# Varying a minibinder against a Pseudomonas response regulator receiver domain

The binder covers a mixed surface on its target, a response regulator receiver domain-containing protein from Pseudomonas: a cluster of acidic residues, neighbouring loops, and helices bearing both hydrophobic and charged side chains. All structures and binding outcomes here are computed, not measured.

Target sequence: MTYSHPHILVVEDEPLVRQLICDILADLGAVVTECDRADSGFEYLESHASEVTMVISDILMPGRLDGYQLAHLVFLRWPELPVLLTSGFSGAQTHQLPANTSFLGKPWSYQQIEDAVRARLPACF

Starting binder, 74 residues: MSRRERIEEYMDQARQKLVAEMKPGQTPAGLIADIREFANALKRATGDAEGAERLFRRRMKAAELLLPKEPVDQ

Predicted starting complex, target first:
Amino acid sequence: MTYSHPHILVVEDEPLVRQLICDILADLGAVVTECDRADSGFEYLESHASEVTMVISDILMPGRLDGYQLAHLVFLRWPELPVLLTSGFSGAQTHQLPANTSFLGKPWSYQQIEDAVRARLPACF
Amino acid sequence: MSRRERIEEYMDQARQKLVAEMKPGQTPAGLIADIREFANALKRATGDAEGAERLFRRRMKAAELLLPKEPVDQ
Repeated sequence: MTYSHPHILVVEDEPLVRQLICDILADLGAVVTECDRADSGFEYLESHASEVTMVISDILMPGRLDGYQLAHLVFLRWPELPVLLTSGFSGAQTHQLPANTSFLGKPWSYQQIEDAVRARLPACF
Repeated sequence: MSRRERIEEYMDQARQKLVAEMKPGQTPAGLIADIREFANALKRATGDAEGAERLFRRRMKAAELLLPKEPVDQ
């Protein structure tokens, strides 16, 4: 087995939030690909899913897909690919999440992102 | 200063900028309500409902991330 750095796809339309997540992940040693729409995120996965080790996505974004829809599509196509959804209110968890999907509510800290990522990718850290 | 500390400093600086936009005694929920009113006014002025909703969402997401839910900082 050859160790590789985790490759995390970040899907977030707000530039400040996207930059913070990406900076935290890079500091943890991940290779980061970023998209500002769920549509683009899914399109990237269609060509690159074999190299992506985790998806982190906000729920509310412009475009045809929201984060819940993205998580369900990822589970359908790549059921072993972990997805972490983030949201500004915890009531969004009334939806049934796919088995590969977990949730982290805002506000979150550096430590909370680190913990969520390590819980889903223990072999990479 | 570590990279983690620099990232946390960026978050503190962004929070401080957002707090500076708040009215005296305003809560984070109050700020989000003001951002919604501004977006509605922009929609009325431009007719661009999608642009106004994008503005609201971007600003609301920053506030939700950076500001505590409670009325007073922790």

Each mutant is made from, and compared with, the parent sequence, meaning the best binder so far.

## R to Q at position 57, K to L at position 61

Problem: What happens when two basic residues in binder helix 3 become neutral?

Solution: Predicted binding is sharply reduced. In the parent sequence, R57 forms a salt bridge with target D13, and K61 with target E12, D13 and D58. The mutant cannot be placed reliably, probably because it no longer complements these acids.

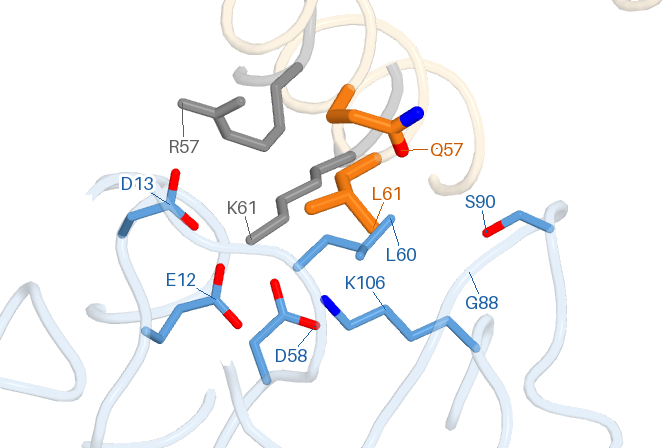
Mutations to Q57 and L61 near target E12, D13 and D58, with old side chains gray, new ones orange and target residues blue. Dashes in these pictures mark polar contacts in a single prediction; the text goes by what most predictions agree on, which may be fewer bonds.

## E to W at position 64

Problem: How does a bulky aromatic fare here in helix 3?

Solution: It scores below the parent sequence. Binder E64 rests against target loop residue G88, while the mutant's placement is uncertain. Added bulk or lost charge could be responsible.

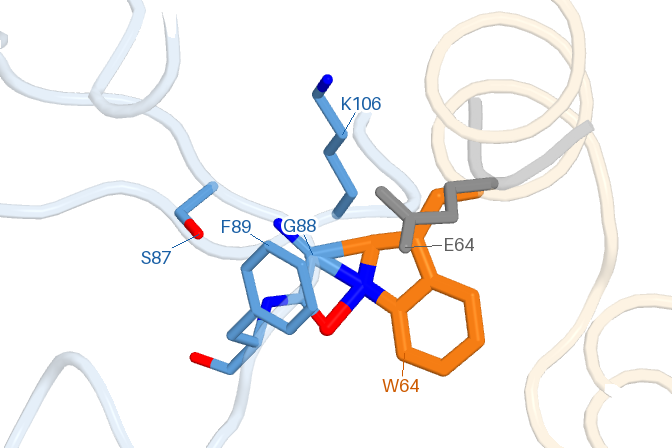
E to W at position 64, near target G88, F89 and K106.

## E to Q at position 64, L to I at position 65

Problem: What do two conservative mutations in helix 3 do?

Solution: The mutant is predicted to bind far worse. Binder E64 originally meets target G88, and L65 meets target V17 and W108. No dependable complex emerges, and the effects of lost charge and altered branching cannot be separated.

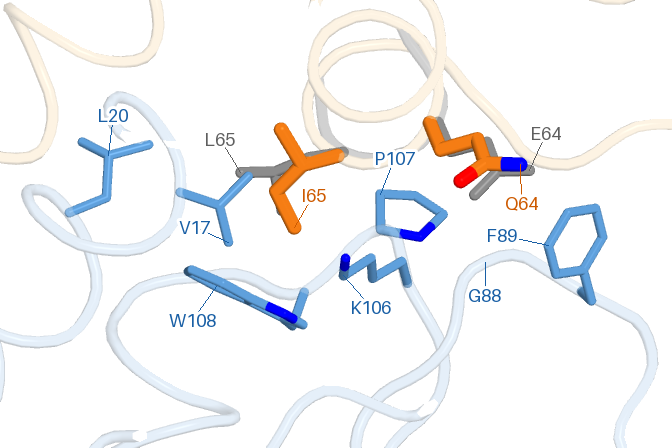
Mutations to Q64 and I65 near target V17, G88 and W108.

## P to R at position 28

Problem: What follows from putting arginine into helix 2?

Solution: Predicted binding is improved, and R28 is carried forward. Proline has no consistent partner, whereas arginine grazes target G88, K106 and P107, although binder K69 loses its contact with P107. The longer side chain may help by reaching these loops.

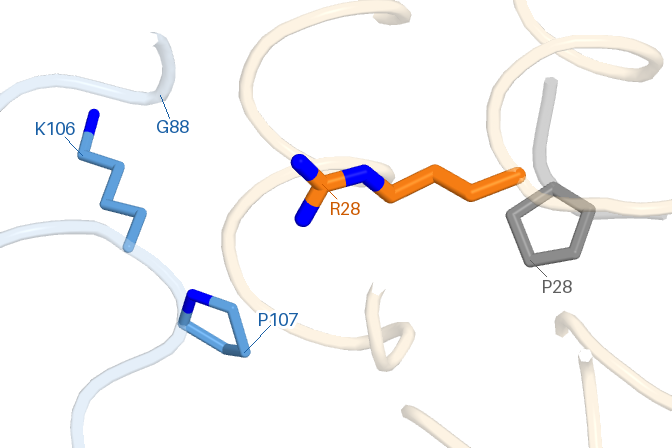
P to R at position 28, near target G88, K106 and P107.

## L to A at position 65

Problem: Does shortening this helix 3 side chain matter?

Solution: Predicted binding is essentially unchanged, and the parent sequence keeps L65. Alanine still meets target V17 but no longer reaches W108, suggesting that the latter contact is dispensable at this position.

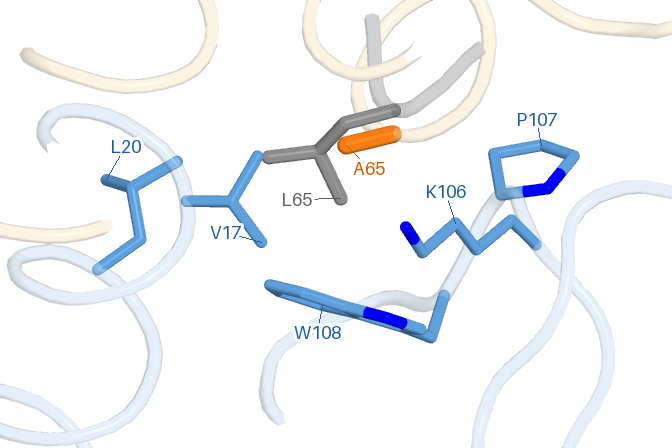
L to A at position 65, near target V17 and W108.

## R to F at position 58

Problem: How does phenylalanine compare with this helix 3 arginine?

Solution: It is far inferior by the score. Binder R58 lies against target E14 and P15, and the mutant has no clear binding position. A nonpolar ring probably suits this acidic neighbourhood poorly.

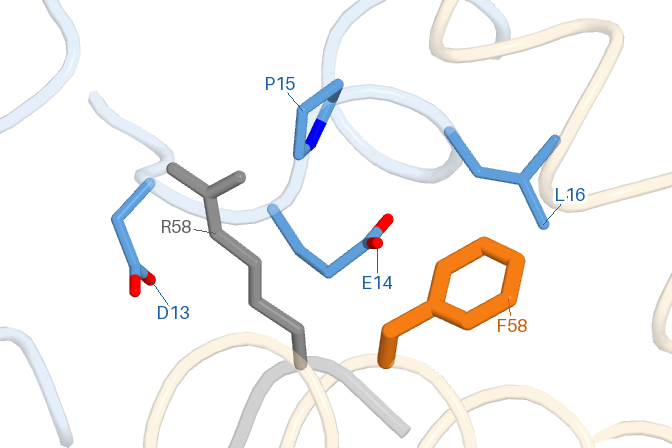
R to F at position 58, near target D13, E14 and P15.

## I to H at position 7, K to M at position 61

Problem: What if helix 1 gains a polar ring while helix 3 loses a charge?

Solution: Predicted binding is greatly reduced. Binder I7 sits against target D23, I24, D27 and Y110, while K61 engages the acidic cluster. The mutant's arrangement is uncertain. Methionine cannot form lysine's salt bridges, but histidine may also disturb packing.

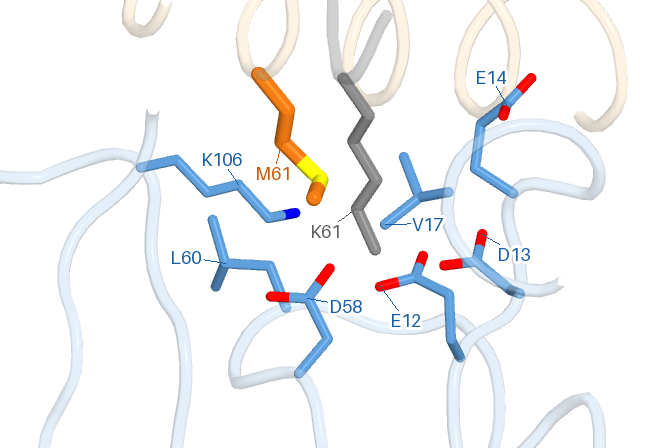
K to M at position 61, near target E12, D13 and D58.

## L to Y at position 65, L to A at position 66

Problem: What comes of enlarging one helix 3 leucine and shrinking the next?

Solution: The mutant scores far below the parent sequence. Originally, binder L65 meets target V17 and W108, and binder L66 brushes target L16. With no trustworthy model of the new complex, crowding by tyrosine and lost support from L66 both remain possible.

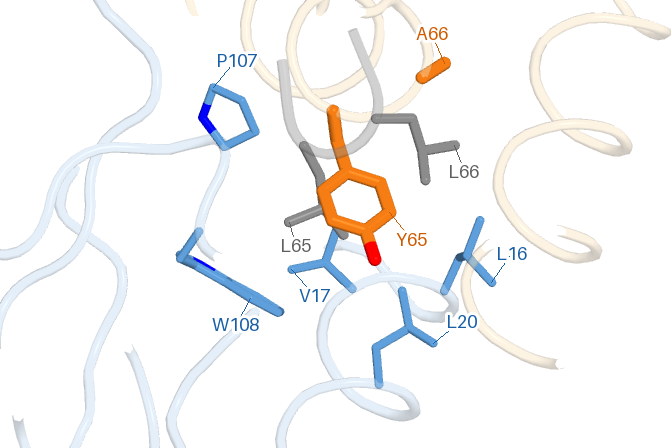
Mutations to Y65 and A66 near target L16, V17 and W108.

## A to R at position 62

Problem: What does another positive charge in helix 3 do?

Solution: Predicted binding is greatly improved, and R62 joins the parent sequence. Alanine only skims target L16. Arginine lies against target L16 and E14 and forms a salt bridge with the latter, while binder R57 gains contact with target L60. The added charge pairing and packing probably explain the gain.

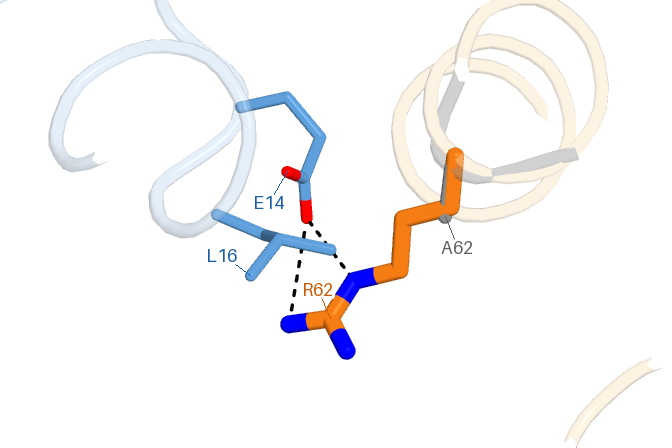
A to R at position 62, near target E14 and L16.

## R to E at position 28

Problem: How does reversing this helix 2 charge affect the binder?

Solution: It is predicted to bind much worse. Binder R28 lightly touches target G88, K106 and P107, and the mutant cannot be positioned with confidence. Such slight contacts do not explain so large a drop.

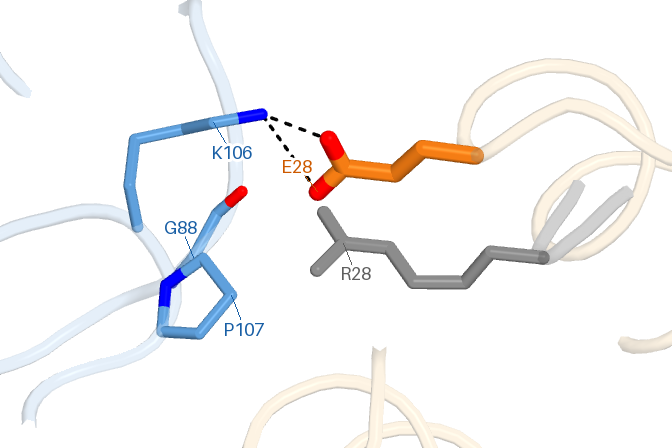
R to E at position 28, near target G88, K106 and P107.

## R to Y at position 4

Problem: What is the effect of tyrosine early in helix 1?

Solution: The mutant is far inferior by the score. Binder R4 leans on target Y110, hydrogen-bonds to Q111 and forms a salt bridge with E114. The new contacts are uncertain, but tyrosine lacks the charge for that bridge, a likely cost.

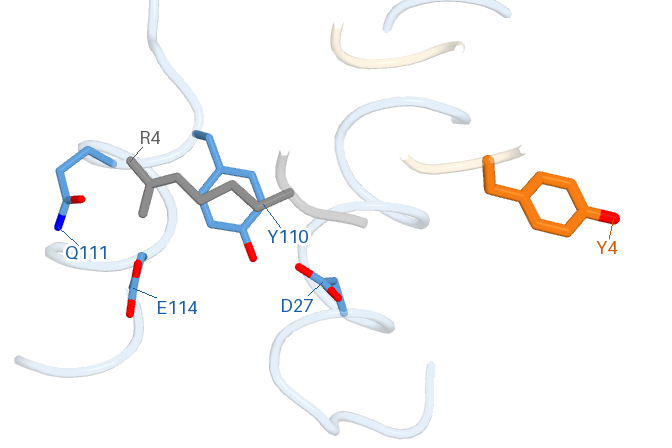
R to Y at position 4, near target Y110, Q111 and E114.

## M to L at position 11

Problem: What happens when one hydrophobic residue replaces another in helix 1?

Solution: Predicted binding is strongly reduced. Methionine touches target L20 and W108, whereas leucine retains only L20. The longer, unbranched side chain seems better able to reach the tryptophan.

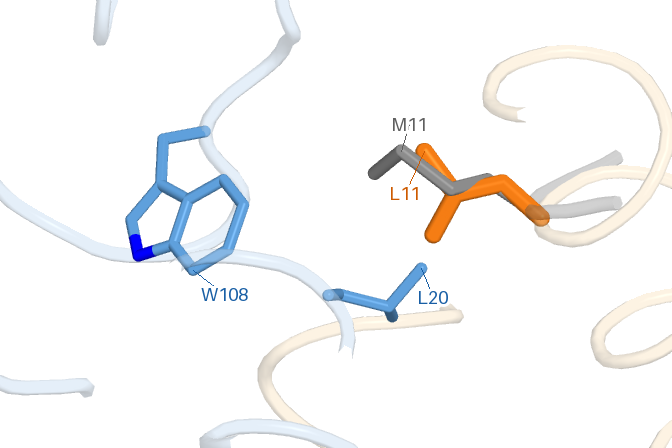
M to L at position 11, near target L20 and W108.

## D to N at position 48, E to G at position 64

Problem: How does the binder respond to removing two negative charges?

Solution: It scores far below the parent sequence. Binder loop residue D48 has no regular target partner, while E64 meets target G88 and K106. The mutant yields no reliable complex. Glycine may sacrifice those contacts and loosen helix 3, though N48 could contribute.

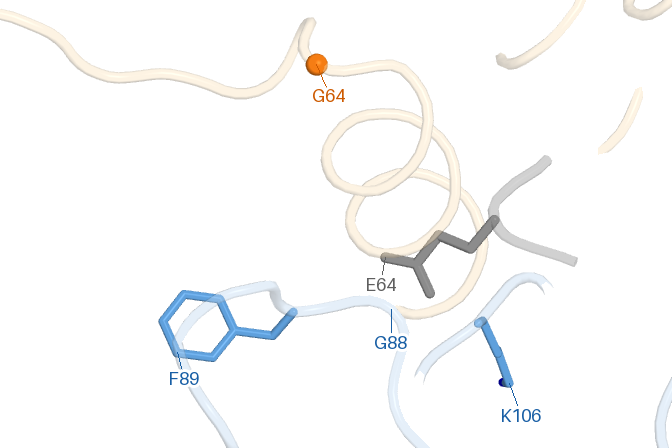
E to G at position 64, near target G88 and K106.

## K to R at position 61

Problem: How do the two basic side chains compare here in helix 3?

Solution: The arginine mutant is predicted to bind far worse. Lysine pairs with target E12, D13 and D58 and hydrogen-bonds to the backbone of target L60. Arginine keeps the charge yet leaves the binder's placement unresolved, suggesting that this site favors lysine's compact tip.

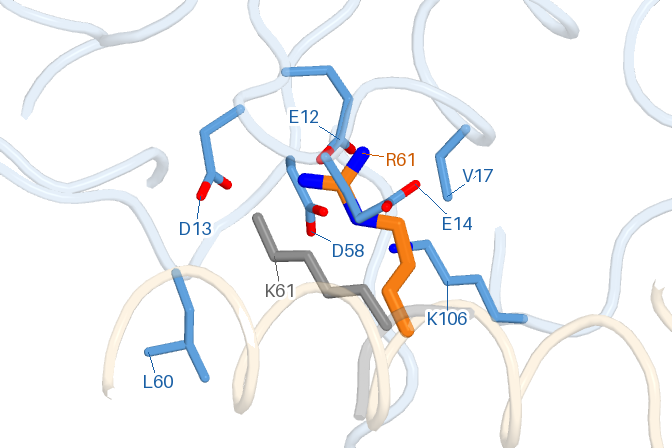
K to R at position 61, near target E12, D13, D58 and L60.

## Y to H at position 10, A to E at position 14

Problem: What results from a smaller ring and a new acid in helix 1?

Solution: The mutant scores above the parent sequence, and both mutations are kept. Binder Y10 covers target L16 and L20. Afterwards H10 retains L20, while binder E14 reaches target L16 from a position that had no steady partner. Sharing this surface may help, but neither mutation is tested alone.

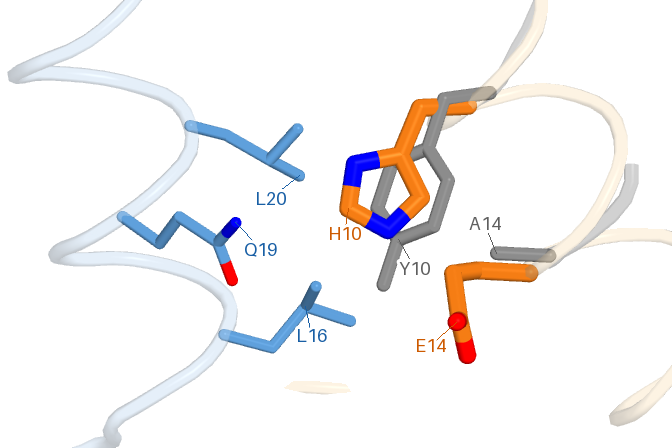
Mutations to binder H10 and E14 near target L16, Q19 and L20.

## E to Y at position 8, R to Y at position 57

Problem: What if tyrosines replace charged residues in helices 1 and 3?

Solution: Predicted binding is reduced. Position 8 still meets target Y110, but binder Y57 keeps only target L60, losing M61, P62 and the D13 salt bridge. Elsewhere, binder H10 gains target L16, while binder M11 and K69 lose target W108 and S90, respectively. The missing bridge is a plausible cause, though not an isolated one.

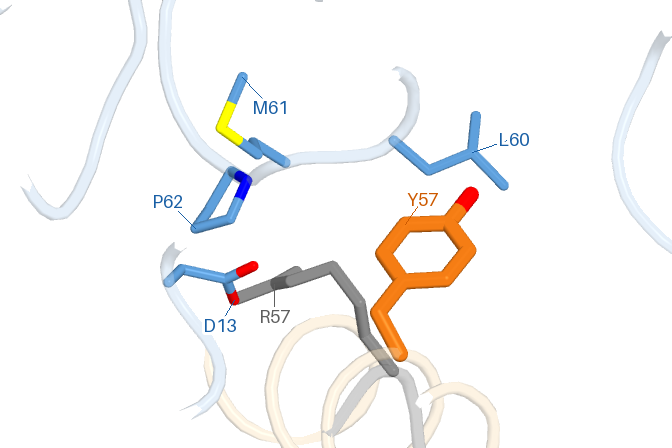
R to Y at position 57, near target D13, L60, M61 and P62.

## The design and its interface

The best design carries H10, E14, R28 and R62. It is predicted to bind far better than the start, with a confidently modelled interface.

Final sequence: MSRRERIEEHMDQERQKLVAEMKPGQTRAGLIADIREFANALKRATGDAEGAERLFRRRMKRAELLLPKEPVDQ

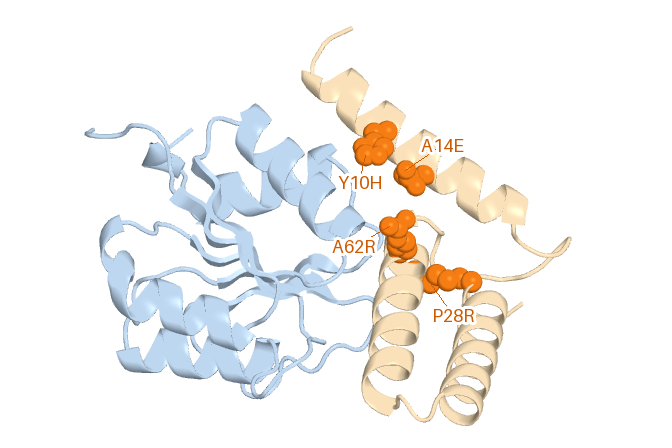
The final complex, with the target pale blue, the binder pale orange and side chains differing from the start as orange spheres.

The predictions favor positive charge along binder helix 3, facing target E12, D13, E14 and D58: lysine at position 61 and arginines at 57, 58 and 62. In helix 1, they favor R4 opposite target E114 and methionine at 11 across target L20 and W108, alongside binder I7 and the H10 and E14 pair. Binder R28, which in the final model hydrogen-bonds to the backbone of target G88, and binder E64 suit the target's loops. Position 65 tolerates either leucine or alanine.

The predictions argue against replacing these charged binder residues with aromatics or reversing the charge at 28. Even similar side chains, such as arginine at 61 or leucine at 11, score far lower, so shape appears to matter along with charge and hydrophobicity.